Nanobody design against a RelE/ParE family toxin

The target was a type II toxin-antitoxin system RelE/ParE family toxin from Alphaproteobacteria, possibly a single domain of it.

Target sequence: MKVRFSRQARADLAEITAVISRDNPRRAETYTDELEAACTGLSDTPEAFQVFRRRNGQEIRRRPYGNYVILYRINGRHVDILRIIHGARNYQRLFPPPA

Starting nanobody, numbered sequentially along the chain: QVQLVESGGGLVQAGGSLRLSCAASGATFIIRRMTWFRQAPGKEREFVAAVTLSGGRTTYLPSVKGRFTISRDNAKNTVYLQMSSLKPEDTAVYYCGGSVLSRFTDDYDPTYWGQGTQVTVSS

Co-folded model of the target and the binder:
């Protein structure tokens, strides 16, 4: 399986890098490398993590990593990384239940 | 938010050399990998070389390996492509790309692109 990063997941990673860089630029580099590796490692075990939300015929799964949560889905032969969000944020609002 | 500007293209005879530059400005700390691509008329855009900005890992298209060298100057936010032993088949517009990802994957393009610089190699 191959891993794909959504446009928003790339923006999330850039934001994480920027936030950590304010205090520790070297750690921002190493930490975002670790986050990226956690995302790409899902190609080996895409079903290992809990389904967070079912929506529009899709299962959205979550993988915790440190203070962050990786939200992803399995899409045919791909793993799509949807978001990478700080775990204290209310990310359930990004994937609301059907009205 | 990040701008990339290529320079250094031009006309050169086969066997000659050129050095391309890609200057990055704006929020450059978010860029993890810099990549050179090229596109000849009527052909698909082709990967040429990449360098990670942490650790300095480099990757090359096999047909340019040993002839082209990618390098970086982090103090100037600039990446270079030194091209040597140029051949007519190297003729193309060369583009600089900047990625927020450090790993190369087939399905994910650079987030930021420059406008390109023309390289023409005459026989």
């Amino acid at each position: 399986m191959k891993v794909r990063f959504s446009r928003q997941a790339r923006a999330d990673l850039a934001e994480i890098t920027a936030v950590i860089s304010r205090d520790n630029p070297r750690r921002a580099e190493t930490y975002t490398d670790e986050l990226e590796a956690a995302c790409t490692g899902l190609s080996d075990t895409p079903e290992a993590f809990q389904v967070f939300r079912r929506r529009n015929g899709q299962e959205i799964r979550r993988r915790p990593y440190g203070n962050y949560v990786i939200l992803y889905r399995i899409n045919g032969r791909h793993v799509d990384i949807l978001r990478i969000i700080h775990g204290a944020r209310n990310y359930q609002r990004l994937f609301p239940p059907p009205a | 938010q990040v701008q990339l500007v290529e320079s250094g293209g031009g006309l050169v005879q086969a066997g000659g050399s050129l050095r391309l530059s890609c200057a990055a400005s704006g929020a450059t700390f978010i860029i993890r990998r810099m990549t050179w691509f090229r596109q000849a008329p009527g052909k698909e855009r082709e990967f040429v070389a990449a360098v990670t900005l942490s650790g300095g890992r480099t990757t090359y298209l096999p047909s340019v390996k040993g002839r082209f060298t990618i390098s970086r100057d982090n103090a100037k936010n600039t990446v270079y492509l030194q091209m040597s032993s140029l051949k007519p088949e190297d003729t193309a517009v060369y583009y600089c790309g900047g990625s927020v990802l450090s790993r190369f994957t087939d399905d994910y393009d650079p987030t930021y692109w420059g406008q390109g610089t023309q390289v023409t190699v005459s026989s």

All structures and binding outcomes here were predicted by computation, and none was measured.

Round 1. The binder's CDR3 was changed from L to R at position 101 and Y to F at position 108. Neither old residue had assignable contacts, since the starting design, the initial reference, could not be placed reliably on the target. Predicted binding went down. The variant's placement was also uncertain, leaving no contacts to explain the drop.

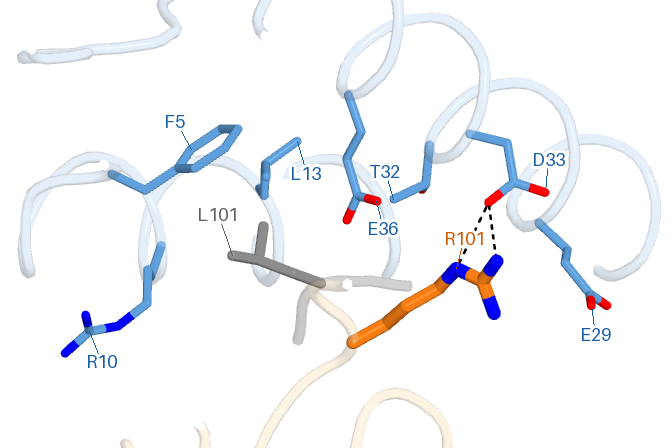
L to R at position 101, with the old side chain gray, the new one orange, and target residues including F5, R10 and E36 blue. Dashes in these pictures mark polar contacts in a single prediction; only those that persist from model to model count as bonds in the text.

Round 2. CDR1 was changed from I to Q at position 30 and R to W at position 32, neither of which had known contacts. Modelled binding worsened. Again no dependable pose emerged, and the effects of the two changes could not be separated.

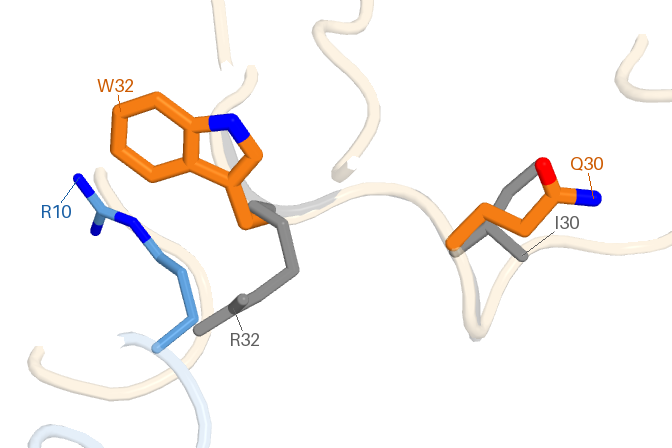
I to Q at position 30 and R to W at position 32 with target R10, the old binder laid onto the new pose.

Round 3. The only change was I to V at position 30 in CDR1, where the old residue's contacts were unknown. The variant was predicted to bind more avidly and became the reference. The binder now had a credible pose, with V30 resting against A14 on a target helix. A small hydrophobic side chain suits an alanine surface, but this contact did not explain why removing one methylene mattered.

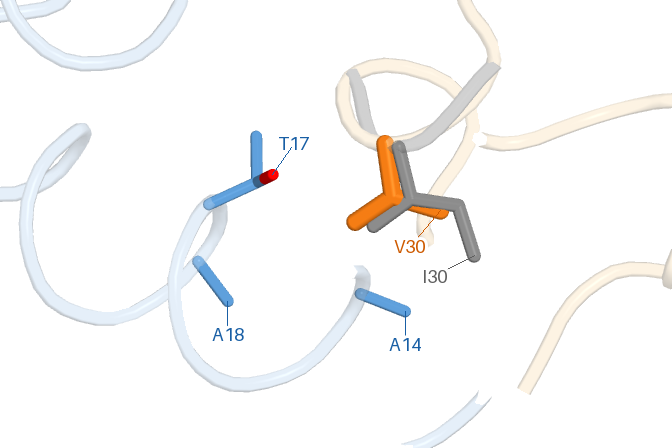
I to V at position 30, with target A14, T17 and A18.

Round 4. CDR3 was changed from V to P at position 100 and S to I at position 102. V100 had lain against target R10, L13 and A14. S102 had hydrogen-bonded to target D33 and E36, also reaching E36 through its backbone. Predicted affinity was maintained, and the reference stayed.

P100 lost L13, and I102, lacking a hydroxyl, kept only the backbone bond. Binder R103 gained a salt bridge to target D33 and binder D107 a hydrogen bond to the target F5 backbone, while binder D109 lost its backbone bond to R10. Gains and losses may have cancelled.

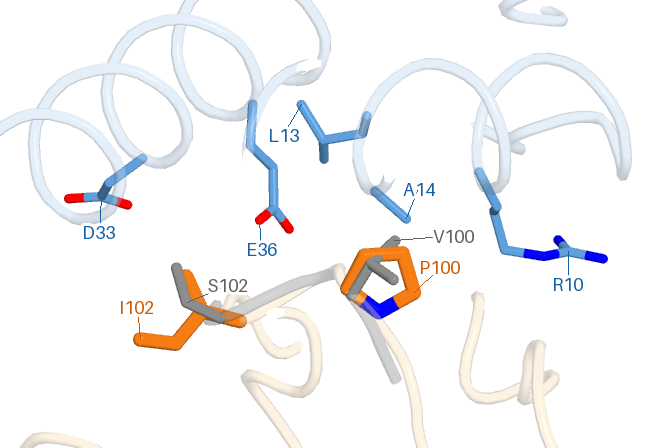
V to P at position 100 and S to I at position 102, with target R10, L13, A14, D33 and E36.

Round 5. The changes were V to G at position 100 and L to Y at position 101. V100 had covered target R10, L13 and A14, while L101 had nestled against target F5 and E36. Computed binding fell sharply, and the pose became unreliable. Glycine removes a hydrophobic side chain and loosens the loop, while tyrosine adds a bulky ring. Either could have disrupted the packing.

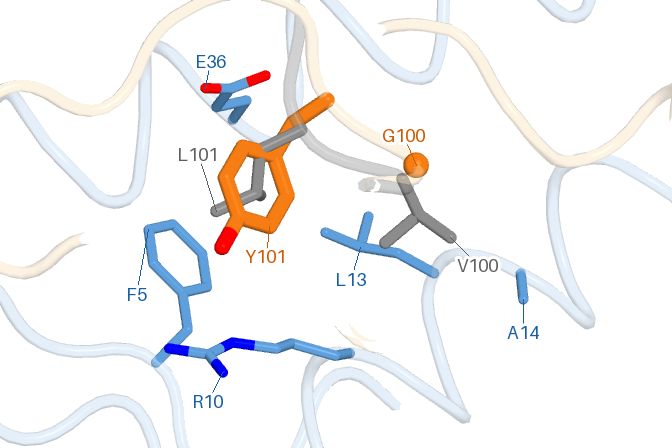
V to G at position 100 and L to Y at position 101, laid onto the earlier pose, with target F5, R10, L13, A14 and E36.

Round 6. The changes were R to Y at position 32 in CDR1 and D to W at position 106 in CDR3. Binder R32 had leaned against target E29, and D106 against K2 on a target strand. Predicted binding worsened greatly, with no trustworthy placement. Each change removed a charge beside an opposite one on the target, so both were plausible causes.

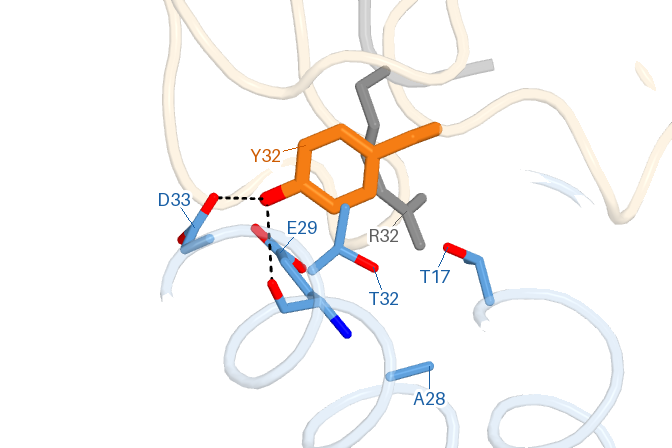
R to Y at position 32, with target E29, T32 and D33.

Round 7. The change was V to L at position 30, where valine had touched target A14. The variant was expected to bind about as well as the reference, which was retained. L30 kept A14 and extended to target T17. This helix surface apparently accommodated a longer aliphatic side chain without rewarding it.

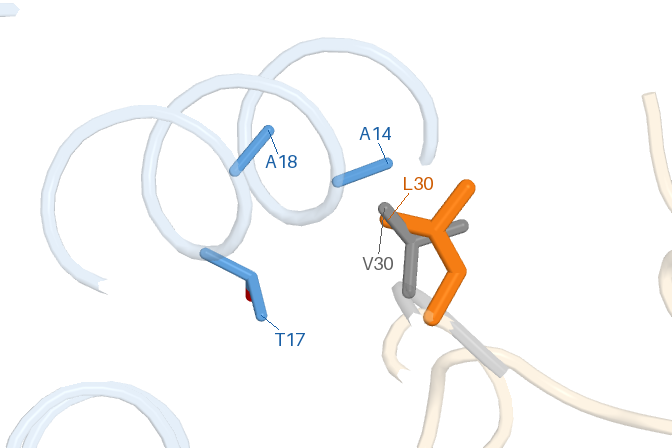
V to L at position 30, with target A14, T17 and A18.

Round 8. The change was R to Q at position 32, where arginine had rested against target E29. Predicted affinity decreased, and the binder could no longer be placed with confidence. Glutamine is polar but shorter and neutral, suggesting that this acidic part of the target favored arginine's charge or reach.

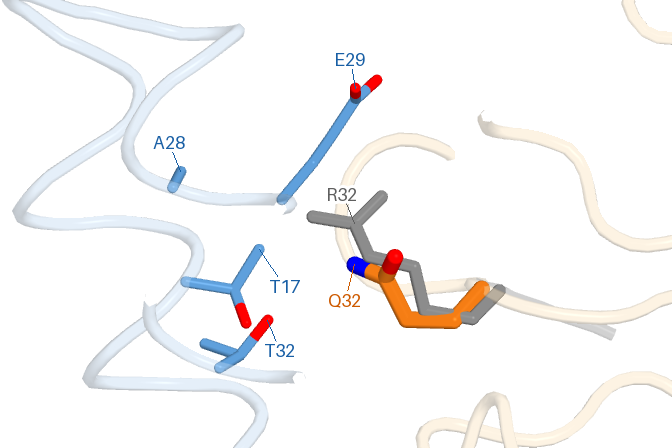
R to Q at position 32, with target T17, E29 and T32.

Round 9. The change was L to R at position 101, this time alone. Leucine had sat against target F5 and E36. Modelled binding dropped steeply, leaving no reliable pose. Although the acidic E36 was nearby, the site probably needed compact hydrophobic packing against F5, which a long, charged side chain would supply poorly.

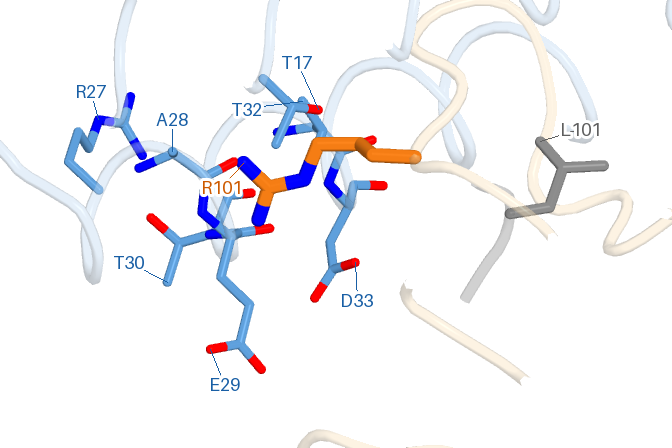
L to R at position 101, laid onto the earlier pose, with target residues including E29, T32 and D33.

Round 10. The change was R to F at position 32, replacing the binder arginine beside target E29. Predicted binding worsened, and the pose was uncertain. A hydrophobic ring served no better than glutamine had, consistent with a preference for positive charge facing this acidic helix.

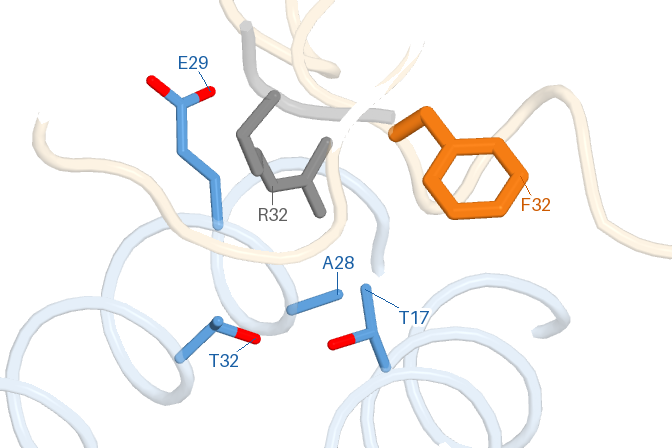
R to F at position 32, with target T17, E29 and T32.

Round 11. CDR3 was changed from L to H at position 101 and D to Q at position 107. L101 had contacted target F5 and E36, whereas D107 had only grazed target K2 and R10. The variant was predicted to bind far less avidly and had no dependable pose. Losing leucine was the likelier cause given round 9, though removing an acid near basic target residues could have contributed.

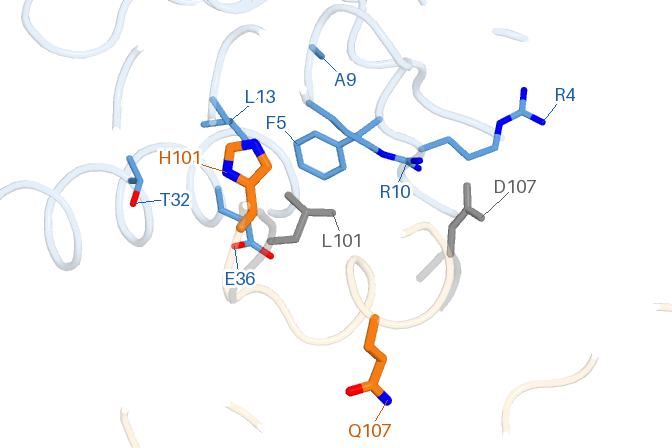
L to H at position 101 and D to Q at position 107, laid onto the earlier pose, with target residues including F5, R10 and E36.

Round 12. The changes were R to P at position 32 and R to H at position 103. Binder R32 had touched target E29. R103, in CDR3, had lain along target E36 and A37, with its backbone hydrogen-bonded to E36. Computed affinity decreased greatly, and the placement became doubtful. Both changes took positive charge away from the acidic helix, and proline may also have distorted CDR1. Their individual costs remained unknown.

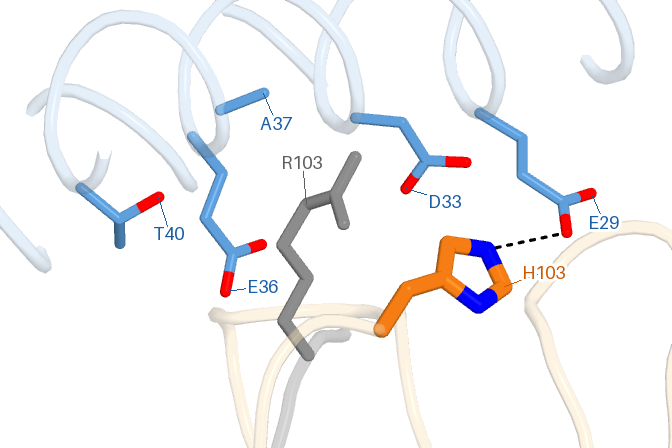
R to H at position 103, with target D33, E36, A37 and T40.

Round 13. CDR3 was changed from D to E at position 109 and T to D at position 111. D109 had held target R10 through a salt bridge and a backbone hydrogen bond, and T111 had rested against the same arginine. Predicted binding rose sharply, and this variant became the reference.

D111 formed salt bridges with target R7 and R10, while E109 only brushed R10. Elsewhere, binder R32 gained a hydrogen bond to the target E29 backbone, S54 in CDR2 met E29, and binder L101 reached R10. An acid placed to engage both arginines may have seated the whole binder better, although neither change was tested alone.

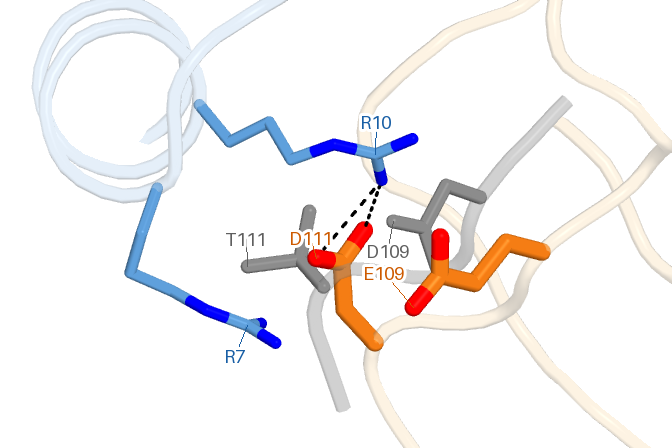
D to E at position 109 and T to D at position 111, with target R7 and R10.

Round 14. The changes were F to S at position 29 in CDR1 and S to K at position 102 in CDR3. Binder F29 had touched target A18, and S102 had hydrogen-bonded to target D33 and E36. Modelled binding improved, and both changes entered the reference.

S29 only skimmed target T17, A18 and S21. K102 formed salt bridges with target E29 and D33 and kept the backbone bond to E36. Binder R32 traded its packing against E29 for salt bridges with E29 and E36, and also met target T32. Better charge pairing along the acidic helix was a likely reason, but a contribution from serine could not be excluded.

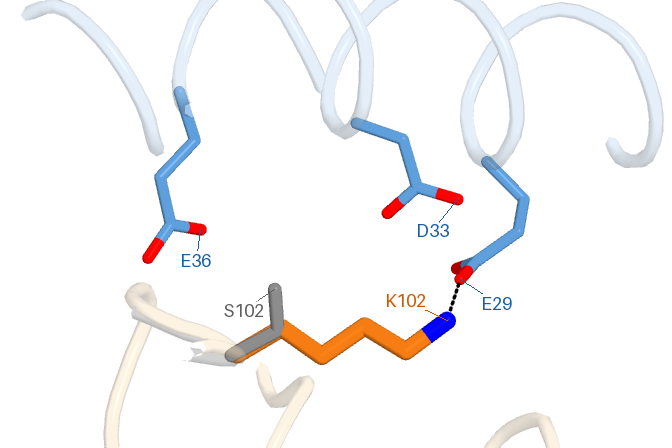
S to K at position 102, with target E29, D33 and E36.

Round 15. The change was L to H at position 101, where leucine now touched target F5, R10 and E36. The variant was expected to bind far less avidly, and its pose was unreliable. Histidine alone was therefore enough for a large loss, probably because its flat, polar ring could not reproduce leucine's packing.

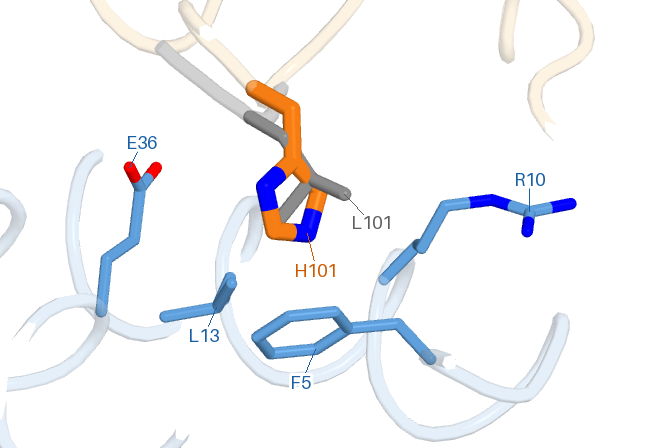
L to H at position 101, with target F5, R10, L13 and E36.

Round 16. The changes were R to H at position 32 and S to D at position 99 in CDR3. Binder R32 had formed salt bridges with target E29, D33 and E36 and lain against T32 and D33. S99 had made only glancing contact with target R10. Predicted affinity decreased greatly, with no credible pose. The short, mostly neutral histidine was unlikely to sustain those bridges, and the aspartate's own effect was unresolved.

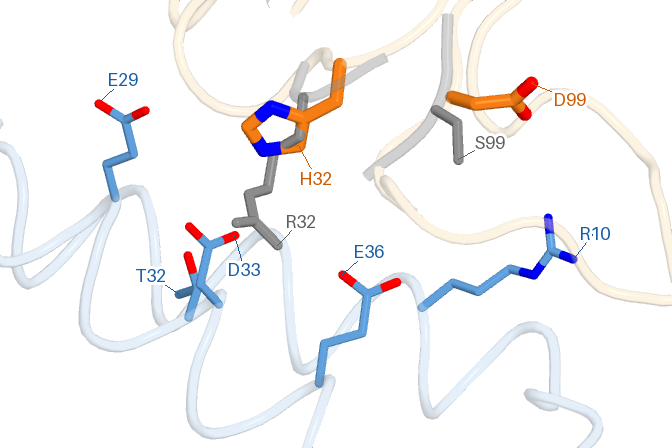
R to H at position 32 and S to D at position 99, with target R10, E29, T32, D33 and E36.

Round 17. The changes were S to N at position 99 and L to F at position 101. S99 had lightly touched target R10, and L101 had fitted against target F5, R10 and E36. Computed binding went far down, and the placement was uncertain. Phenylalanine is hydrophobic, so leucine's shape may have mattered as well as its nonpolar character, though the asparagine could also have been responsible.

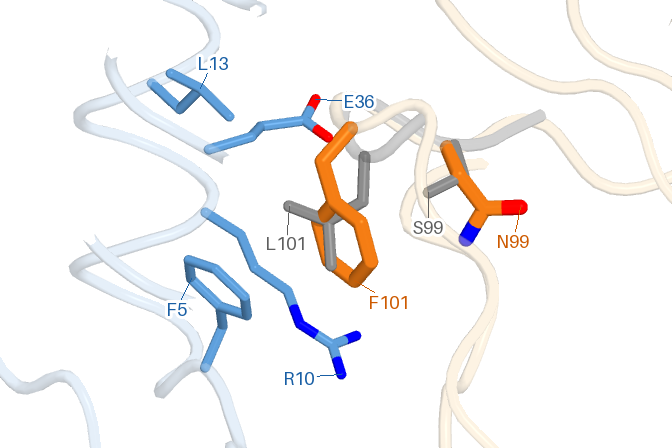
S to N at position 99 and L to F at position 101, with target F5, R10, L13 and E36.

Round 18. The change was V to I at position 30, restoring the starting residue. Valine had contacted target A14 and A18. Predicted binding held, and the reference was kept. I30 touched the same alanines, while a salt bridge to target D33 passed from binder K102 to R103. Valine's advantage in round 3 apparently depended on the rest of the binder.

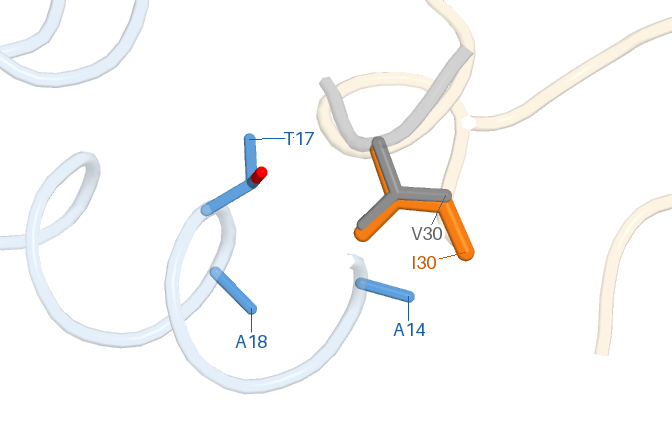
V to I at position 30, with target A14, T17 and A18.

The best design came from round 14. It carried F to S at position 29, I to V at position 30, S to K at position 102, D to E at position 109 and T to D at position 111. It was predicted to bind far better than the start, with a moderately confident interface.

Final sequence: QVQLVESGGGLVQAGGSLRLSCAASGATSVIRRMTWFRQAPGKEREFVAAVTLSGGRTTYLPSVKGRFTISRDNAKNTVYLQMSSLKPEDTAVYYCGGSVLKRFTDDYEPDYWGQGTQVTVSS

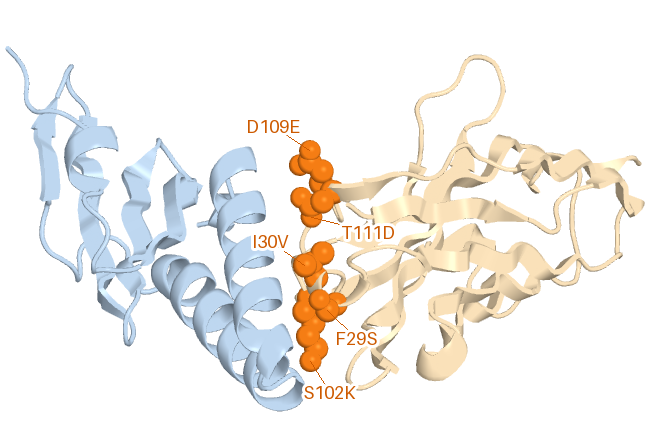
The final complex, with the target pale blue, the binder pale orange and side chains differing from the start as orange spheres.

Against this target, the predictions favored hydrophobic packing flanked by complementary charges. The acidic helix bearing target E29, D33 and E36 suited long, basic side chains: arginine at binder position 32 and, less certainly, lysine at 102. Binder S54 added a hydrogen bond to E29, and R103 lay along target E36, A37 and T40. The backbones of binder residues 102 and 103 both bonded to E36. The basic target R10 suited aspartate at binder position 111, supported by a backbone bond from E109.

For packing, the predictions favored leucine at binder position 101, against target F5, R10 and E36. Valine at 100 covered target R10 and A14, and proline was tolerated there alongside isoleucine at 102. Position 30, facing target A14 and A18, accepted valine, leucine or isoleucine once a pose was established. The main things to avoid were replacing binder R32 and putting a charged or ring-bearing side chain at 101, since every variant that did either was predicted to bind worse.